Q: What surface of the target does the binder cover?

A: This antibody Fv covers a largely helical face of the N(2)-fixation sustaining protein CowN, where acidic and hydrophobic side chains mingle, plus a loop near the N-terminus. All structures and binding effects here are computed estimates, untested by experiment.

Q: The target sequence is: MECVKDRYVTFSNIDCYENAALVLDAMNELFELEPDSKNSLWINFMKKIPQNYREEFKKGDEFDTLYLVCANVFYIYDLFEDFEFEKGLEVLEQVELECC

The starting antibody is: VH: QVQLVQSGAEVKKPGASVKVSCKGSGYFFLLYVIHWVRQAPGQRLEWIGEIYTGSGEIKYNQKFKGRVTLTVDISASTAYMELSSLRSEDTAVYYCARAGKRKSLGFPIWGQGTLVTVSS VL: DVVMTQSPLSLPVTPGEPASISCRSSQSLVDSKGKTYLNWYLQKPGQSPQLLIYGASRRYSGVPDRFSGSGSGTDFTLKISRVEAEDVGVYYCMQNLEDPLTFGQGTKVEIK

Here is the predicted structure of the unmutated complex.
């Protein structure tokens, strides 16, 4: 069966847990650049995330990292927009499209 | 990968009902709103309504209220649109679409469409 | 209902040349926070629409940079800097500020 390419956005090899990690990387990068961005909501969010989120995807009885990112996409968009973090917005938009 | 896959084409007589399915896969079905949009031949796209899959809250375009029913089957990750009292002007391709979490994003994900033909 | 009016409705173009499509809404598409609720979609024959531009001017991920959107309030423009064969189809603007969500009539872009 021949696949006809006729859309601008296409999917390739998708690893959604790596994609969730890319969002977490962007969040941590913002927190370092702008310490005031890490408010109490984000401090509590990050407590649920394994320290090595590329090797451990679930911390105890918490939901896994993919679900935690996807369930909070709305608030992560707000975070990245409020601090004009374009790198984060681009990453989150792609990850939402592919994995959420 | 995120996908919406719709049921196959339907041919109906005036006065009948049709129920189109939209199966979501590759994503967290309960987190996203499903919209329904139709397009009659040669006409513009027309919004039918939306359903919040997690809560079951529904909004209808007033034009269709009373004839359209939106439902979900959570265990099957499937949304349904049922249109009753069909008329020939209901002949259209019916799409499901998933809205992004930012309202301004509109509809980045669409099903492939379901042709419904209403003829005598 | 918010009325969306596109022009032109038919736009034959020579490959490599620019194209410009206008969309006008019957009321402002800007909310109280200054966000704009205007999308542009491309629909190729026999296919579902695909999102190109949101927020009037922001290009959706993966969409070529030859597409750009501009405008504010009630007047919006989609531009293609250099039309390619893969860009043919019907372009729709859509507003999603007010229910019911409404689309323009469409602009058919084709190679002449």
């Amino acid at each position: 069966m021949e696949c006809v390419k006729d859309r601008y956005v296409t999917f390739s090899n998708i690893d959604c847990y790596e994609n969730a990690a890319l969002v977490l990387d962007a969040m941590n990068e913002l927190f370092e650049l702008e310490p005031d961005s890490k408010n109490s909501l984000w401090i509590n969010f990050m407590k649920k995330i394994p320290q090595n989120y590329r090797e451990e995807f679930k911390k105890g009885d918490e939901f896994d990292t993919l679900y935690l990112v996807c369930a909070n996409v709305f608030y992560i968009y707000d975070l990245f927009e409020d601090f004009e973090f374009e790198k984060g917005l681009e990453v989150l938009e792609q990850v939402e499209l592919e994995c959420c | 990968q995120v996908q919406l896959v719709q049921s196959g084409a339907e041919v109906k007589k005036p006065g009948a009902s049709v129920k189109v399915s939209c199966k979501g896969s590759g994503y967290f079905f309960l987190l996203y709103v499903i919209h329904w949009v139709r397009q009659a031949p040669g006409q513009r796209l027309e919004w039918i309504g939306e359903i919040y899959t997690g809560s079951g809250e529904i909004k209808y375009n007033q034009k269709f209220k009373g004839r359209v029913t939106l439902t979900v089957d959570i265990s099957a990750s499937t949304a349904y649109m049922e249109l009753s009292s069909l008329r020939s002007e209901d002949t259209a391709v019916y799409y499901c679409a998933r809205a992004g979490k930012r309202k301004s994003l509109g509809f980045p994900i669409w099903g492939q469409g379901t042709l419904v033909t209403v003829s005598s | 209902d918010v009325v969306m009016t596109q022009s032109p409705l038919s736009l034959p173009v020579t490959p490599g040349e620019p194209a410009s499509i206008s969309c006008r809404s019957s009321q402002s598409l800007v909310d109280s926070k200054g966000k704009t609720y205007l999308n542009w979609y491309l629909q190729k024959p026999g296919q579902s629409p695909q999102l190109l531009i949101y927020g009037a001017s922001r290009r959706y991920s993966g969409v070529p940079d030859r597409f750009s959107g501009s405008g504010s309030g009630t007047d919006f423009t989609l531009k293609i800097s250099r039309v390619e064969a893969e860009d043919v189809g019907v372009y729709y603007c859509m507003q999603n500020l007010e229910d019911p969500l409404t689309f323009g009539q469409g602009t058919k872009v084709e190679i002449k």

How are residues named?

A: H: and L: mark the heavy and light chains, and unprefixed residues are CowN's. Numbering is sequential along each chain.

Q: What does the first step, H:p.Arg102Lys, do?

A: H:Arg102, in CDR-H3, rests against Tyr77 and forms a salt bridge with Glu81. The change is predicted to improve binding and gives the working design, the best so far. Lysine keeps both contacts, while H:Leu105 now reaches Tyr77. Its slimmer tip may let the loop settle without sacrificing charge.

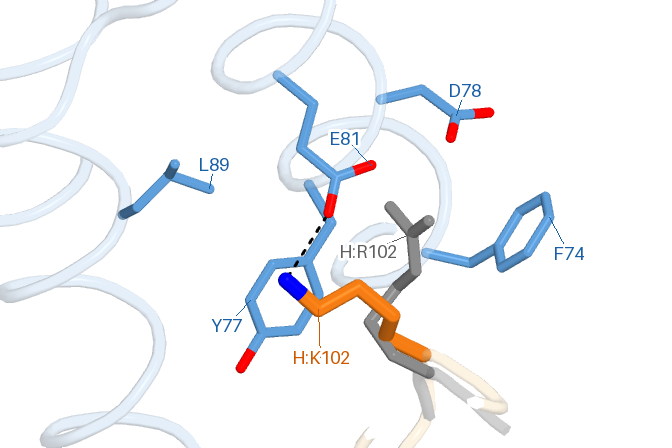
H:p.Arg102Lys near Tyr77 and Glu81, with the old side chain gray, the new one orange and target residues blue. In every panel, a dashed line is a polar contact in that particular model; the text goes by what most predictions agree on, which may be fewer bonds.

Q: What about H:p.Lys101Leu with H:p.Lys102Arg?

A: H:Lys101 touches Val73 and Glu96, its backbone hydrogen-bonding to the latter, while H:Lys102 holds Tyr77 and Glu81. The pair is predicted to destabilize the complex greatly and is dropped. No reliable pose emerges, so contacts cannot explain the loss or divide the blame.

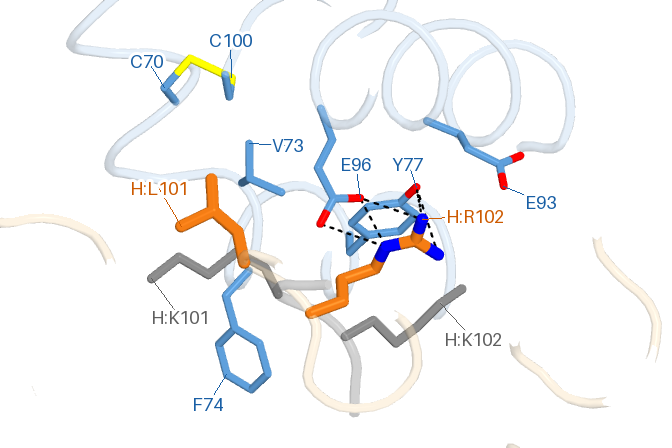
H:p.Lys101Leu and H:p.Lys102Arg near Val73, Tyr77 and Glu96.

Q: And H:p.Lys102Thr with H:p.Leu105Thr?

A: Both old CDR-H3 residues lie against Tyr77, and the lysine pairs with Glu81. This step is expected to hurt badly and is discarded. The binder's placement is uncertain, but short, neutral threonines plausibly lack both the reach and the charge.

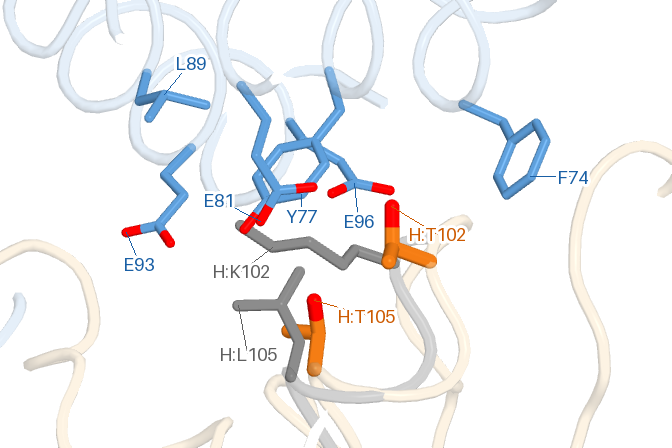
H:p.Lys102Thr and H:p.Leu105Thr near Tyr77 and Glu81.

Q: How do H:p.Leu31Asp and L:p.Tyr60Arg fare?

A: H:Leu31, in CDR-H1, contacts Cys70 and Ala71; L:Tyr60, in CDR-L2, covers Glu93 and Leu97. Together the changes are predicted to be strongly deleterious, and neither stays. The binder shifts, leaving the aspartate without a steady partner. The arginine pairs with Glu98 but approaches the like-charged Arg7. Putting charges on hydrophobic patches may be the cost.

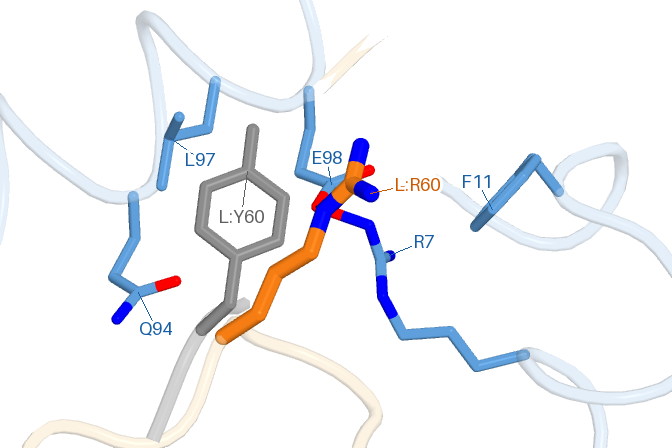
L:p.Tyr60Arg near Arg7 and Glu98, with the old binder laid onto the new pose.

Q: What happens with L:p.Arg58Phe?

A: L:Arg58, in CDR-L2, forms a salt bridge with Glu86. Phenylalanine is predicted to impair binding severely, so arginine stays. There is no dependable pose to inspect, but losing the charge pair is a likely cause.

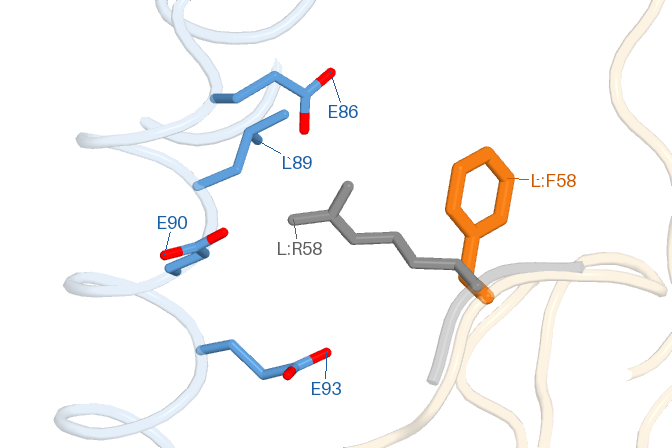
L:p.Arg58Phe near Glu86 and Leu89.

Q: And H:p.Phe28Asp with H:p.Lys102Arg?

A: H:Phe28, in CDR-H1, sits on Leu66, Tyr67 and Cys70, and H:Lys102 on Tyr77 and Glu81. The step is predicted to destabilize the complex sharply and is set aside. The new contacts are unclear. Aspartate seems ill suited to a hydrophobic patch, though the earlier gain from lysine is also undone.

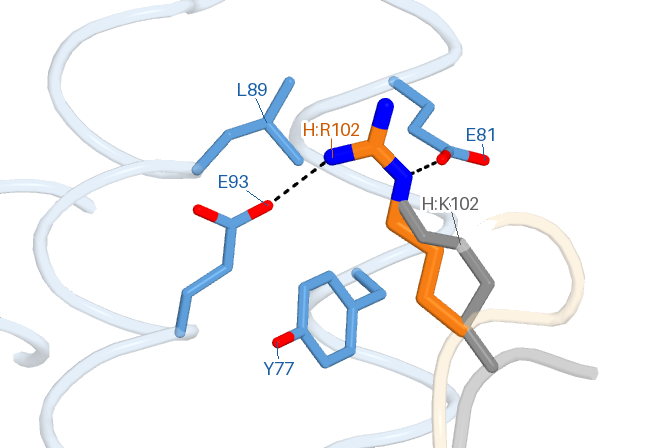
H:p.Lys102Arg near Tyr77 and Glu81.

Q: What of H:p.Gly100Lys with H:p.Lys102Asn?

A: H:Gly100, in CDR-H3, only grazes Glu96, whereas H:Lys102 engages Tyr77 and Glu81. The pair is expected to hurt greatly and is not kept. No clear pose results; perhaps a positive charge elsewhere in the loop cannot replace the one facing Glu81.

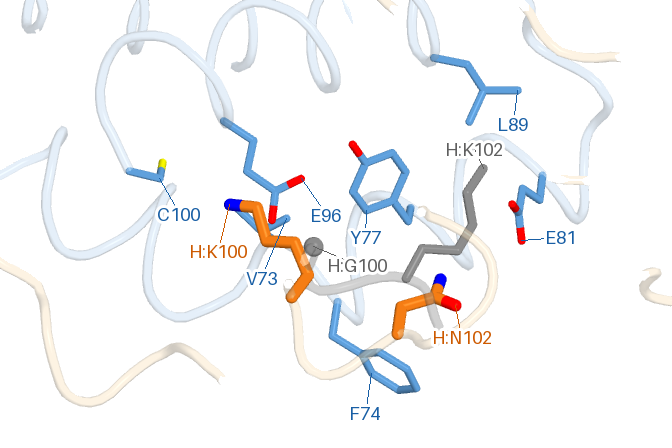
H:p.Gly100Lys and H:p.Lys102Asn near Glu81 and Glu96, with the variant laid onto the earlier design's pose.

Q: What do H:p.Arg98His and L:p.Arg58Lys do?

A: H:Arg98, in CDR-H3, hydrogen-bonds to the backbone of Glu96 and Cys100, and L:Arg58 pairs with Glu86. These changes are predicted to be highly deleterious, so both arginines remain. The pose is unresolved, but either shorter side chain might fall short of its partner.

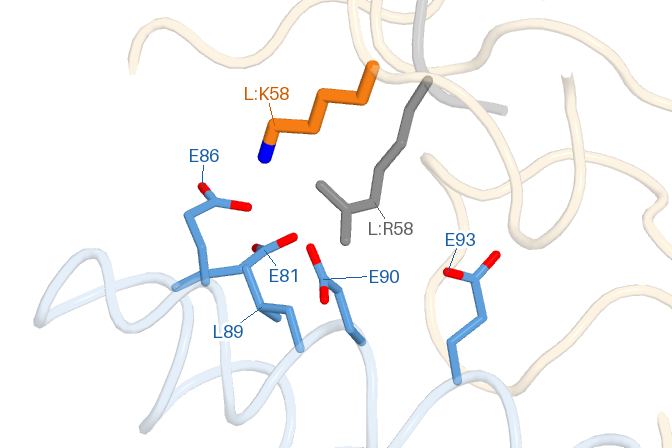
L:p.Arg58Lys near Glu86 and Glu90.

Q: And H:p.Gly100Leu with L:p.Tyr60Thr?

A: The glycine scarcely meets Glu96, and the tyrosine lies over Glu93 and Leu97. The step is predicted to impair binding and is dropped. Leucine now presses against Glu96, but threonine makes no lasting contact, and hydrogen bonds from H:Arg98 to Glu96 and L:Ser61 to Glu93 vanish. Those losses probably outweigh the added packing.

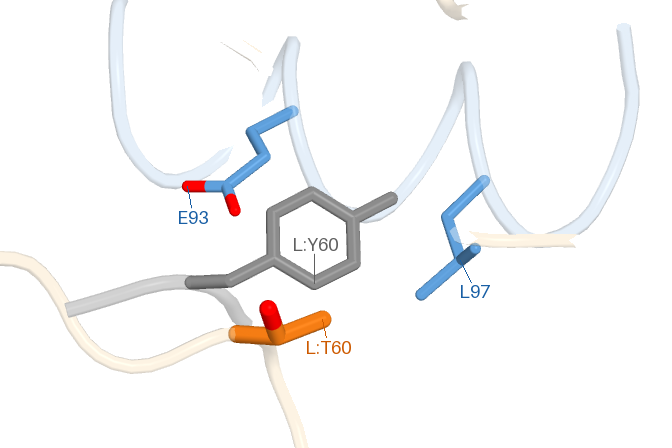
L:p.Tyr60Thr near Glu93 and Leu97.

Q: How about L:p.Tyr54His with L:p.Ser61His?

A: Framework residue L:Tyr54 touches and hydrogen-bonds to Glu93. L:Ser61, in CDR-L2, hydrogen-bonds to Gln94 and, through its backbone, Glu93. The pair is predicted to stabilize the complex and joins the working design. Both bonds to Glu93 persist, L:His61 lies against Gln94 and Leu97, and H:Lys101 picks up Phe74. Covering Leu97 may help, though neither change is isolated.

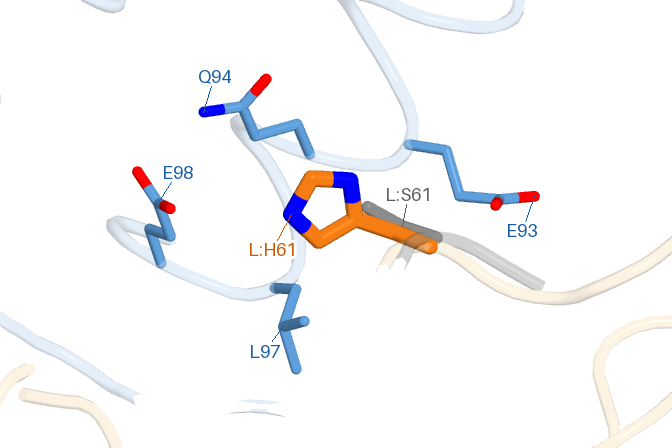
L:p.Ser61His near Glu93, Gln94 and Leu97.

Q: What follows from H:p.Phe28Asp with L:p.His61Ser?

A: The phenylalanine covers Leu66, Tyr67 and Cys70; the histidine meets Glu93, Gln94 and Leu97. Replacing both is expected to hurt severely, so the working design stands. No trustworthy pose remains, possibly because both chains lose a ring that covers hydrophobic surface.

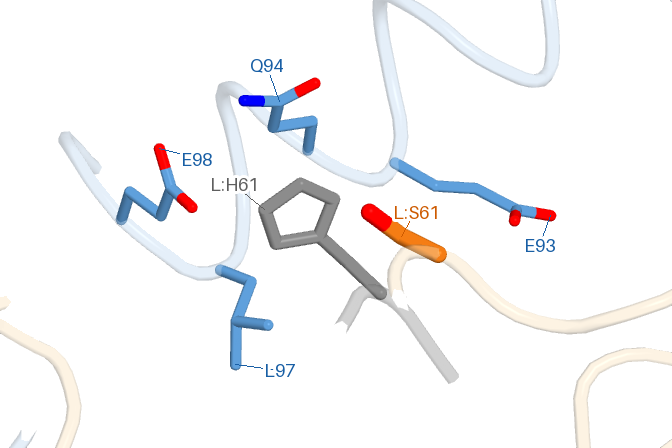
L:p.His61Ser near Gln94 and Leu97.

Q: And H:p.Phe28Asn with H:p.Lys101Leu?

A: H:Phe28 occupies that same patch, while H:Lys101 touches Val73, Phe74 and Glu96. This is predicted to impair binding greatly and is rejected. The contacts are uncertain. Polar asparagine may be a poor substitute for the ring even without a charge, but the effects cannot be separated.

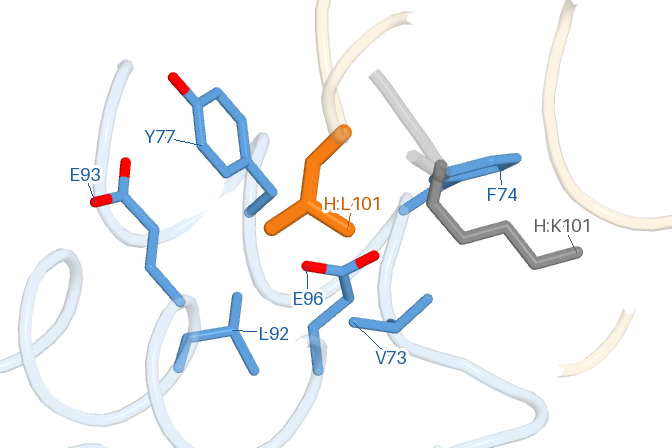
H:p.Lys101Leu near Val73, Phe74 and Glu96.

Q: What about H:p.Lys102Arg with L:p.His61Ser?

A: H:Lys102 now touches Phe74 and Tyr77 and pairs with Asp78 and Glu81; L:His61 rests on Gln94 and Leu97. The reversions are predicted to be deleterious and are not adopted. Arginine keeps Tyr77 and Glu81 but misses Phe74 and Asp78, and H:Leu105 leaves Tyr77. Serine hydrogen-bonds to Gln94 but misses Leu97. Both sites appear less snug.

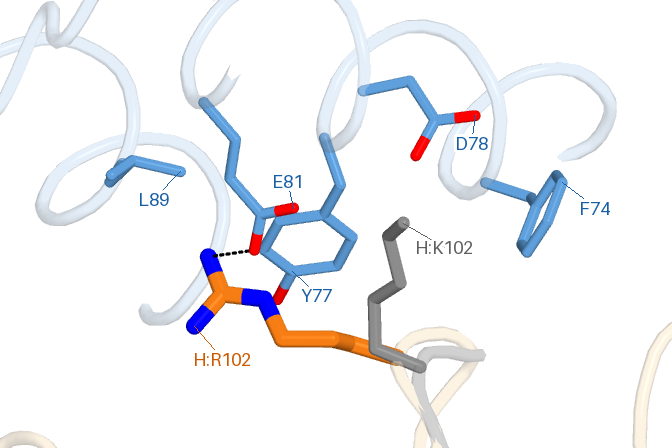
H:p.Lys102Arg near Tyr77, Asp78 and Glu81.

Q: And H:p.Lys101Leu with L:p.His61Tyr?

A: The lysine contacts Val73, Phe74 and Glu96, and the histidine Glu93, Gln94 and Leu97. The combination is predicted to be beneficial and becomes the working design. Leucine keeps those partners and adds Tyr77. Tyrosine extends to Val9 and hydrogen-bonds to Glu98, although CDR-H1 loses some contacts. The broader packing probably compensates. Since this leucine also appears in two unfavorable steps, its value may depend on the accompanying residues.

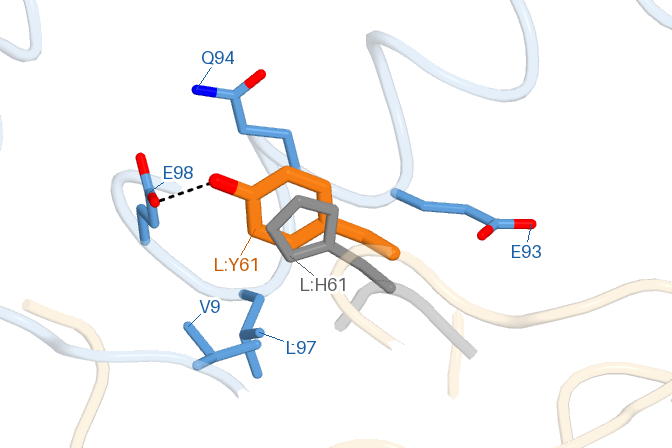
L:p.His61Tyr near Val9, Leu97 and Glu98.

Q: What does L:p.Tyr61Ser do?

A: L:Tyr61 spans Val9, Glu93, Gln94, Leu97 and Glu98. Serine is predicted to destabilize the complex greatly, so tyrosine stays. No settled pose emerges, but this lone change suggests that the ring's reach matters in this design.

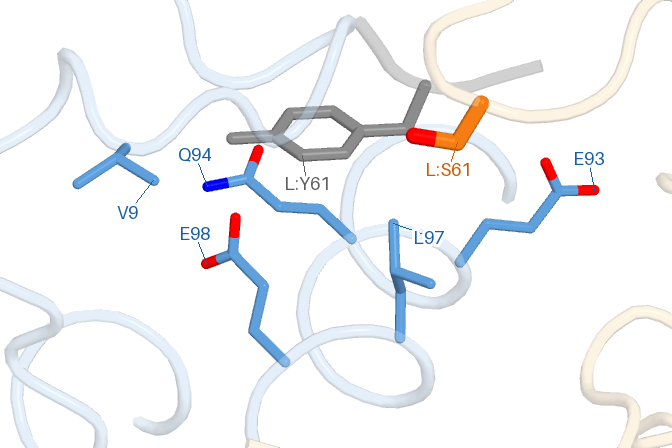
L:p.Tyr61Ser near Val9, Leu97 and Glu98.

Q: And H:p.Phe28Val?

A: H:Phe28 now lies on Tyr67, Cys70 and Ala71. Valine is expected to hurt badly and is not kept. Its placement is unreliable, but the result suggests that hydrophobicity alone is insufficient without the ring's size or flat shape.

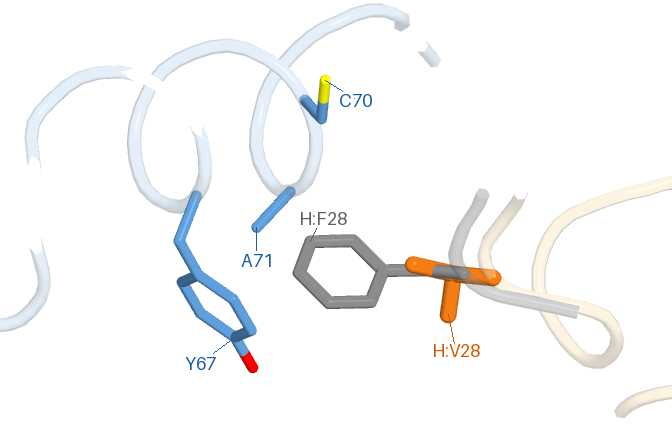
H:p.Phe28Val near Tyr67, Cys70 and Ala71.

Q: Which design comes out best overall?

A: The one carrying H:p.Lys101Leu, H:p.Arg102Lys, L:p.Tyr54His and L:p.Ser61Tyr. Together they are predicted to improve binding greatly over the start, with a confidently modelled interface.

Its sequence is: VH: QVQLVQSGAEVKKPGASVKVSCKGSGYFFLLYVIHWVRQAPGQRLEWIGEIYTGSGEIKYNQKFKGRVTLTVDISASTAYMELSSLRSEDTAVYYCARAGLKKSLGFPIWGQGTLVTVSS VL: DVVMTQSPLSLPVTPGEPASISCRSSQSLVDSKGKTYLNWYLQKPGQSPQLLIHGASRRYYGVPDRFSGSGSGTDFTLKISRVEAEDVGVYYCMQNLEDPLTFGQGTKVEIK

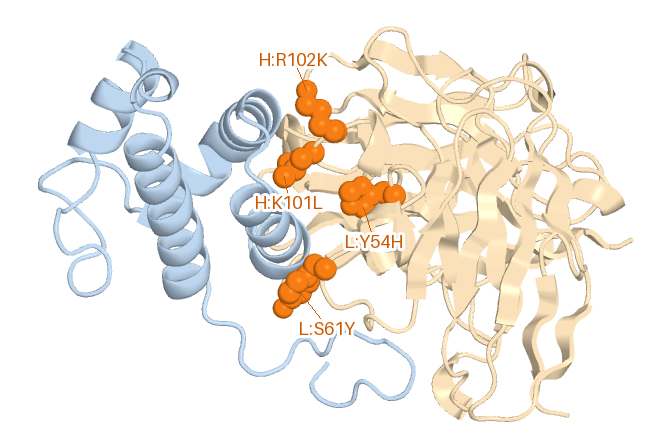
The whole final complex, with CowN pale blue, the binder pale orange and side chains that differ from the start as orange spheres.

Q: What does this target want from a binder?

A: The predictions favor large side chains on its hydrophobic patches: H:Phe28 on Tyr67 and Cys70, H:Leu101 and H:Leu105 around Tyr77, and L:Tyr60 and L:Tyr61 over Leu97. They favor positive charges facing its acids, with H:Lys102 at Asp78 and Glu81 and L:Arg58 at Glu86. H:Arg98 hydrogen-bonds to the C-terminal backbone, and L:His54 to Glu93. The light framework also surrounds Tyr8, though no step probes that contact.

They argue most directly against shrinking H:Phe28 or L:Tyr61 and against replacing L:Arg58 with a hydrophobic ring. Paired changes also caution against putting charges on the hydrophobic patches or removing the charge of H:Lys102.